Fitting a minibinder to a blue copper domain

A phenylalanine sits on a loop of this target, a blue (type 1) copper domain-containing protein from the Patescibacteria group. Its ring lies among serines, a valine, a proline and a histidine, and a 90-residue minibinder meets this patch with its third and fifth helices.

The target: MANESQPTTNTSETTKPNTVSIESFSFKPSEITVKAGTEVTWMNNDSVTHTVTSDTNAFESGELAAGETYKHTFEEIGTFAYHCTPHSSMTGKVTVQ

The starting binder: MSREELLEYLRKIADESESDEELMKALMEGDYDDQAWLEVLTDYIKKQGDLEAAKKALDNFREKHKGDDPAKVRTMADVYIVAIAEVENQ

Co-folded model of the target and the binder:
């Protein structure tokens, strides 16, 4: 594939698009919008274990230890709210369009 | 209550606390807000200026509260661990 026709991949890697940092008991950014088929990456930058848990059971990381990552590809259009199970005020949302 | 009003209230509790363990207990007995707890605990640890004492306080807290609500104890312990790490990394 020609380099100039890979717009989302090259740009994304430089700015870490579609990546959510888990830090200071927060998902950062707490809301993202992606196209269907996008892989979203969560990175746990806190020193304790967190989870990425869909409010509707559409995805689940399980225990995500400090320094670990979780990846999920969103195939369906919609709004996907999620939280950290043991730290329930930690919430986030992925909008797929 | 605004977030600023909540933090002011929790900081008053911190000002009245004589130790990290006492503060953790007081916060845990109130309304749940782990992000507000994190901010207040981080400031308290910085003010005390003894990071090793803070780490010992965590161990003592876990031991002393084994019989309490495990979800609240876990959350408070996790918040305190992150607060310690934030002071270490400032």
């Amino acid at each position: 594939m020609a380099n100039e026709s890979q717009p989302t991949t090259n740009t994304s890697e430089t700015t870490k698009p579609n990546t959510v940092s888990i830090e200071s008991f927060s998902f950062k950014p707490s809301e993202i919008t992606v196209k269907a088929g996008t892989e979203v990456t969560w990175m746990n930058n806190d020193s304790v274990t967190h989870t990425v848990t869909s409010d509707t059971n559409a995805f689940e990381s399980g225990e995500l230890a400090a320094g670990e990552t979780y990846k999920h590809t969103f195939e369906e259009i919609g709004t996907f709210a999620y939280h950290c199970t043991p730290h329930s005020s930690m919430t986030g949302k992925v909008t797929v369009q | 209550m605004s977030r600023e009003e909540l933090l002011e209230y929790l900081r008053k509790i911190a000002d009245e606390s004589e130790s990290d363990e006492e503060l953790m207990k007081a916060l845990m007995e109130g309304d749940y807000d782990d992000q507000a707890w994190l901010e207040v605990l981080t400031d308290y640890i910085k003010k005390q200026g003894d990071l090793e004492a803070a780490k010992k306080a965590l161990d003592n807290f876990r031991e002393k509260h084994k019989g309490d609500d495990p979800a609240k104890v876990r959350t408070m312990a996790d918040v305190y661990i992150v607060a310690i790490a934030e002071v270490e990394n400032q």

All structures and binding changes here are computed, not measured. Each variant is built on the best design so far, the template, and compared with it. Replacements are always in the binder.

In helix 5, D78 rests against the target's F25, V48 and H87, hydrogen bonding to the histidine. Does D78N bind more or less avidly? Far less, by prediction, and no reliable pose emerges. Asparagine has nearly the same shape, so the negative charge, or having two oxygens to accept hydrogen bonds, probably matters.

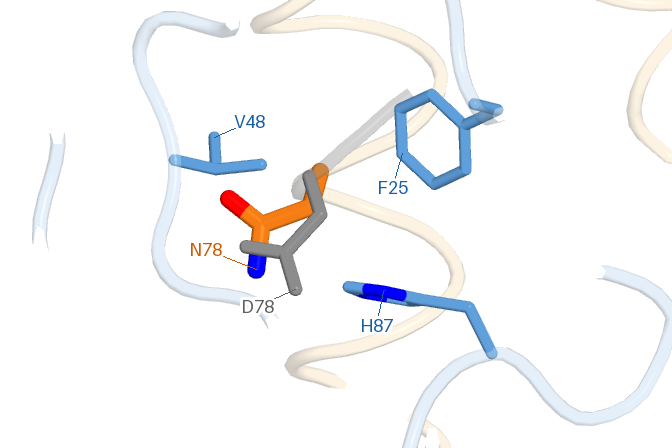
D78N laid onto the template's pose near target F25, V48 and H87, with the old side chain gray, the new one orange and target residues blue. Here and below, any dashes link polar atoms that lie close in one sampled model; the text goes by what most predictions agree on, which may be fewer bonds.

Would binding be better or worse after D34F, R74L and E86Y? D34 touches target F25 and bonds to S89, R74 leans on target P86, and the binder's E86 bonds to target S24. Much worse, the model says, with no trustworthy arrangement. Trading three charged side chains for greasier ones may suit the serines poorly, but no single replacement can be blamed.

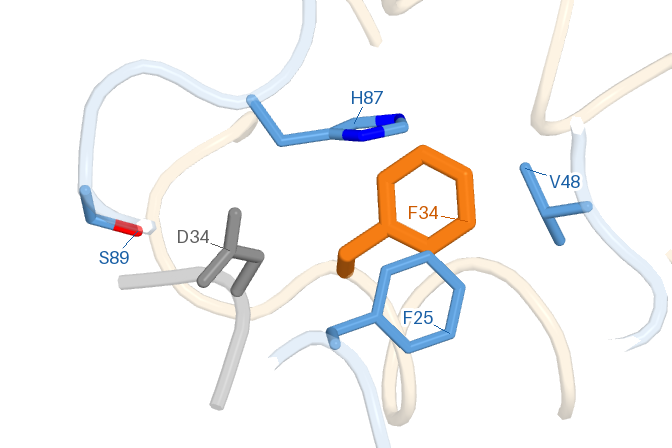
D34F with target F25, V48, H87 and S89.

How does a variant with D34Y, L38S and I81N compare? Besides changing D34, it replaces the residues lying against target S24 and V48. Its predicted affinity falls far short, and its placement is uncertain. Losing two hydrophobic side chains could hurt, as could the bulky tyrosine.

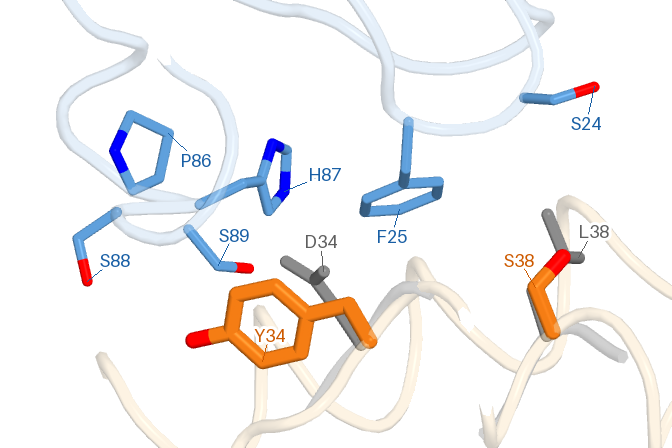
D34Y and L38S laid onto the template's pose near target S24, F25 and S89.

Would E86K, reversing the charge of the residue bonded to target S24, tighten or loosen the grip? The prediction is that it tightens, and this becomes the template. Lysine only grazes S24, so direct contacts don't explain the gain. A positive charge may simply suit this acidic target better.

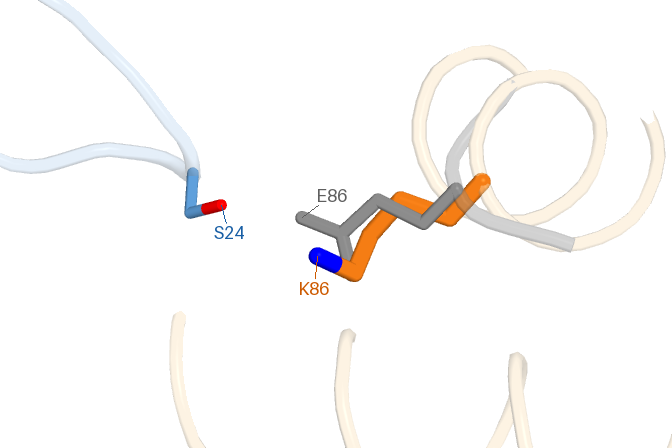
E86K beside target S24.

True or false: Q35P with D78W weakens binding. Q35 bonds to target S26 and the backbone of F25, while D78 bonds to H87. True in the model, and by a lot, leaving no dependable pose. Proline cannot make glutamine's bonds and tryptophan is probably too large for aspartate's place; either might be enough.

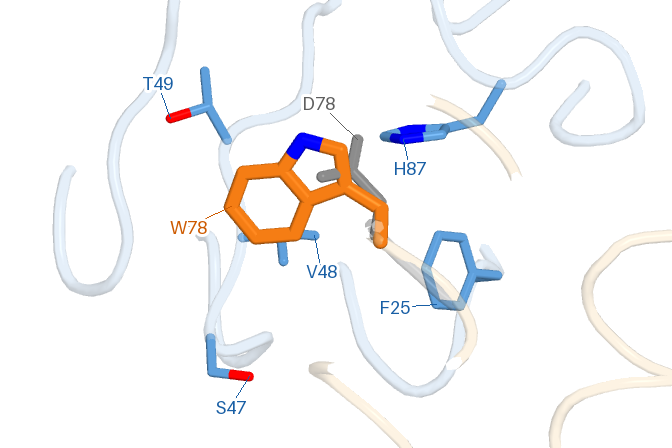
D78W laid onto the template's pose near target F25, V48 and H87.

Does D78E, which keeps the charge beside target F25, V48 and H87, bind more or less avidly? Less avidly, as computed. Glutamate keeps the H87 bond and the V48 contact but loses F25, and the binder's R74 comes off target P86. The extra carbon seems to spoil the fit, so length apparently counts along with charge.

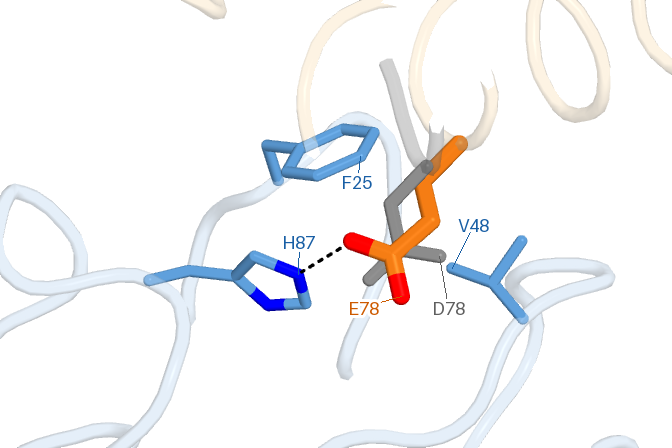
D78E with target F25, V48 and H87.

Would the binder hold the target better or worse after Q35Y and V79F? Q35 bonds to target F25 and S26, and V79 sits against F25. Worse, according to the prediction. F79 still meets F25, but Y35 hardly reaches either partner, and the binder's D34 loses its F25 contact. Two new rings evidently fail to repay the lost bonds.

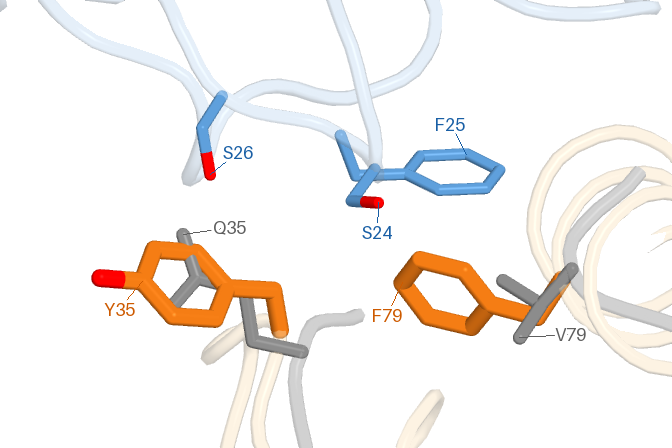
Q35Y and V79F with target S24, F25 and S26.

How does V82R, replacing a valine nestled against target F25 and V48, compare with the template? It falls far below in predicted affinity, with no convincing pose. A long, charged side chain is probably a poor fit between two hydrophobic ones.

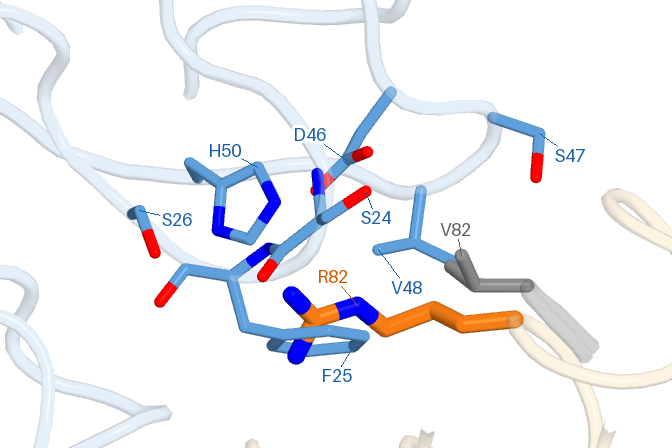
V82R laid onto the template's pose near target F25, D46 and V48.

Would D33S, D34E and D50N tighten or loosen the grip? D33 brushes target S89, D34 now just rests on F25, and D50 has no lasting target contact. They are predicted to tighten it, and all three carry forward. E34 touches F25 and H87 and bonds to S89 and the backbone of S88 and S89, although Q35 loses its S26 bond. S33 and N50 add no contacts. Glutamate's reach is a plausible explanation, but so is shedding two negative charges.

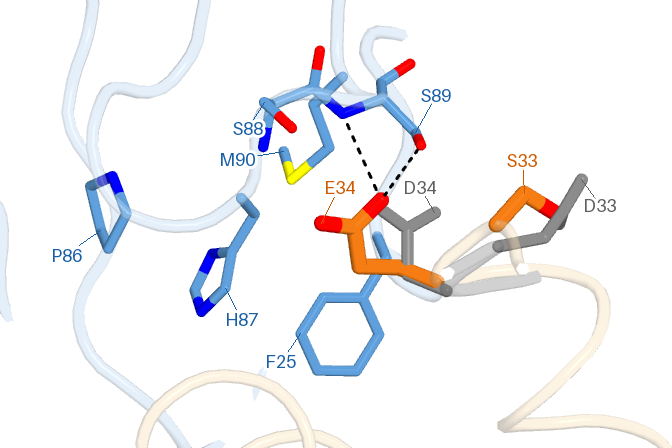
D34E and D33S with target F25, H87, S88 and S89.

True or false: T75V, A85K and K86R weaken binding. T75 touches target H87 and bonds to the backbone of P86, A85 skims S47, and K86 bonds to S24 in this template. False: predicted binding strengthens, and the trio is kept. V75 stays against H87 without the backbone bond, K85 settles on S47, and R86 scarcely meets S24. The added packing and positive charge may outweigh the lost bonds, though the credit cannot be divided.

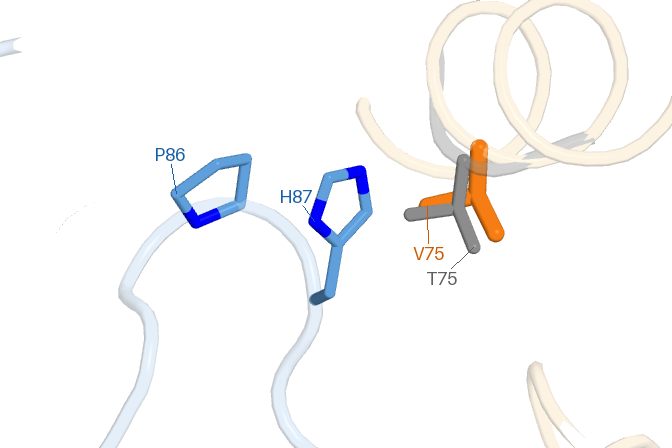
T75V with target P86 and H87.

With E34Y and V79I, does the binder hold on more or less avidly? E34 bonds to target S88 and S89, and both old residues touch F25. Far less avidly, the model predicts, and it cannot place the binder with confidence. Tyrosine likely cannot reproduce the carboxylate's bonds, though isoleucine may contribute.

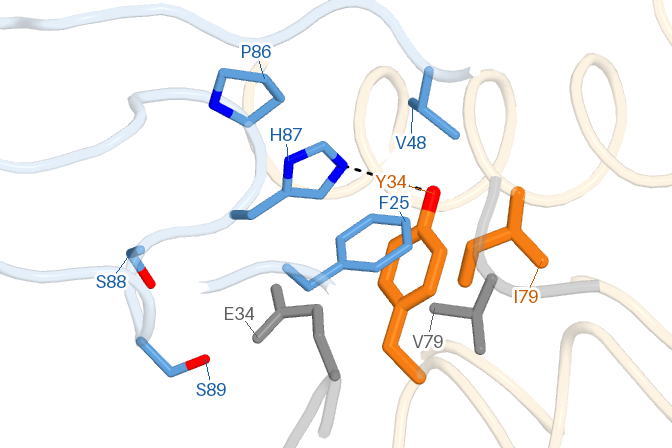
E34Y and V79I with target F25, H87, S88 and S89.

Would binding be better or worse after W37N and R86K? W37 has no consistent target contact, and R86 only grazes target S24. Better, by prediction, so both join the template. K86 regains the S24 bond, while N37 still makes no steady contact. That bond may help, but an indirect effect from helix 3 is also possible.

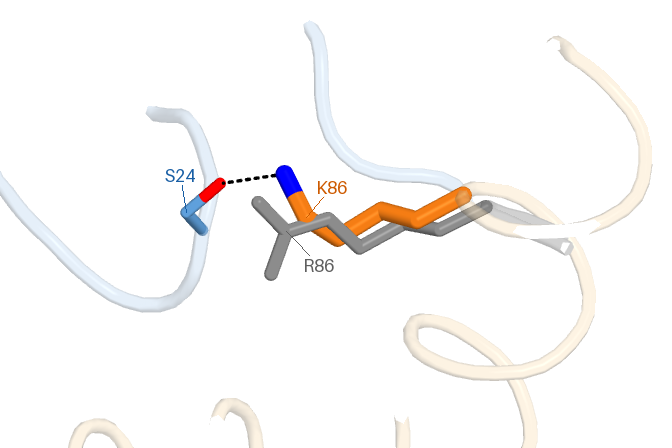
R86K beside target S24.

How does a variant with E34I, K85N and K86Y compare? E34 holds the target's H87 to S89 stretch, K85 lies on S47, and K86 bonds to S24. It falls short in computed affinity. N85 and Y86 preserve their contacts, but I34 keeps only F25. The binder also loses Q35's bond to target S89 and V75's contact with H87. The missing glutamate bonds are a likely cause, alongside the removal of two positive charges.

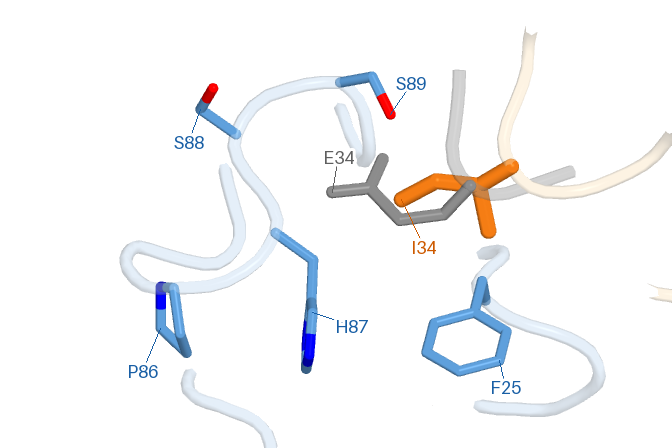
E34I with target F25, H87, S88 and S89.

Would R74L, V79Q and I81N, at positions resting on target P86, F25 and V48 respectively, tighten or loosen the grip? They are expected to loosen it greatly, and no credible pose remains. Polar amides plausibly make poor covers for F25 and V48, though the arginine's loss could matter too.

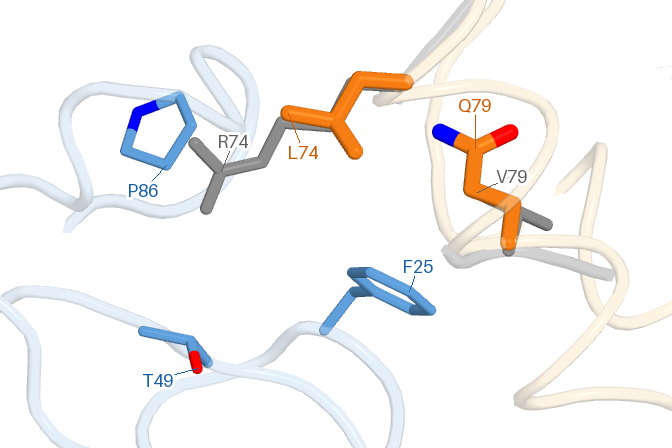
R74L and V79Q laid onto the template's pose near target F25, T49 and P86.

True or false: E34Y with L38P weakens binding. E34 bonds to target S88 and S89, and L38 lies against S24 and F25. True, with a large predicted loss and an unresolved pose. Proline may disrupt helix 3, and every variant with an aromatic residue at 34 has fared badly, though always alongside other replacements.

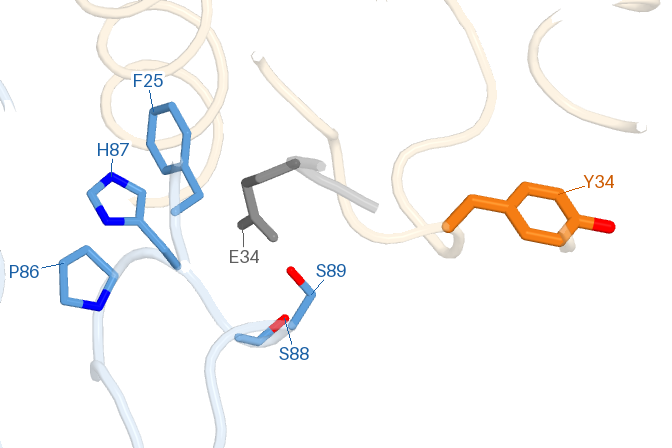
E34Y laid onto the template's pose near target F25, H87, S88 and S89.

Do R74A and V79I, replacing residues against target P86 and F25, give more or less avid binding? Less avid, as modelled. I79 still touches F25, while A74 has no lasting target contact. Alanine's short reach is the visible difference, but isoleucine is never tested alone.

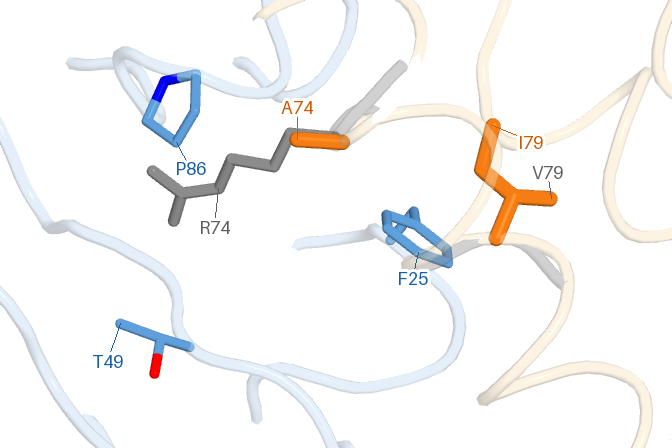
V79I and R74A with target F25, T49 and P86.

The best design overall carries D33S, D34E, W37N, D50N, T75V, A85K and E86K. It has a confidently modelled interface and is predicted to bind far better than the start.

Its sequence: MSREELLEYLRKIADESESDEELMKALMEGDYSEQANLEVLTDYIKKQGNLEAAKKALDNFREKHKGDDPAKVRVMADVYIVAIKKVENQ

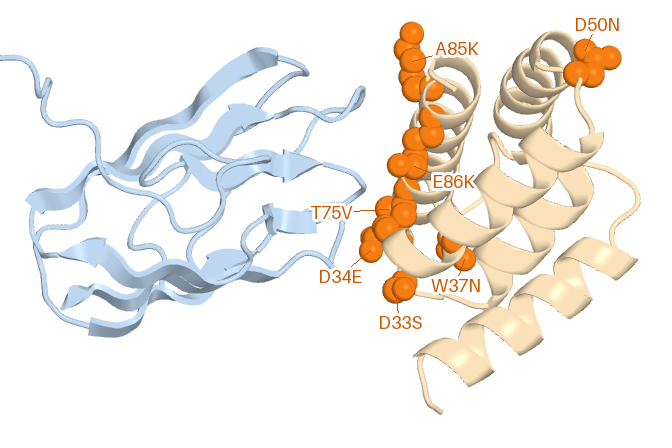
The final complex, with the target pale blue, the binder pale orange and side chains that differ from the start as orange spheres.

The predictions favor a hydrophobic cover for target F25 and V48, supplied by the binder's L38, V79, I81 and V82, with two acids of particular lengths beside it. Aspartate at 78 bonds to target H87, and glutamate at 34 reaches S88 and S89. Around this core, the binder's Q35 bonds to target S89 and the F25 backbone, long R74 reaches P86, V75 rests on H87, and lysines at 85 and 86 meet S47 and S24.

The clearest predicted losses to avoid, each from a single replacement, are neutralizing or lengthening D78 and putting arginine at 82. Combined replacements also argue, less directly, against aromatics at 34, prolines in helix 3, polar residues in the hydrophobic cover and a shorter side chain at 74.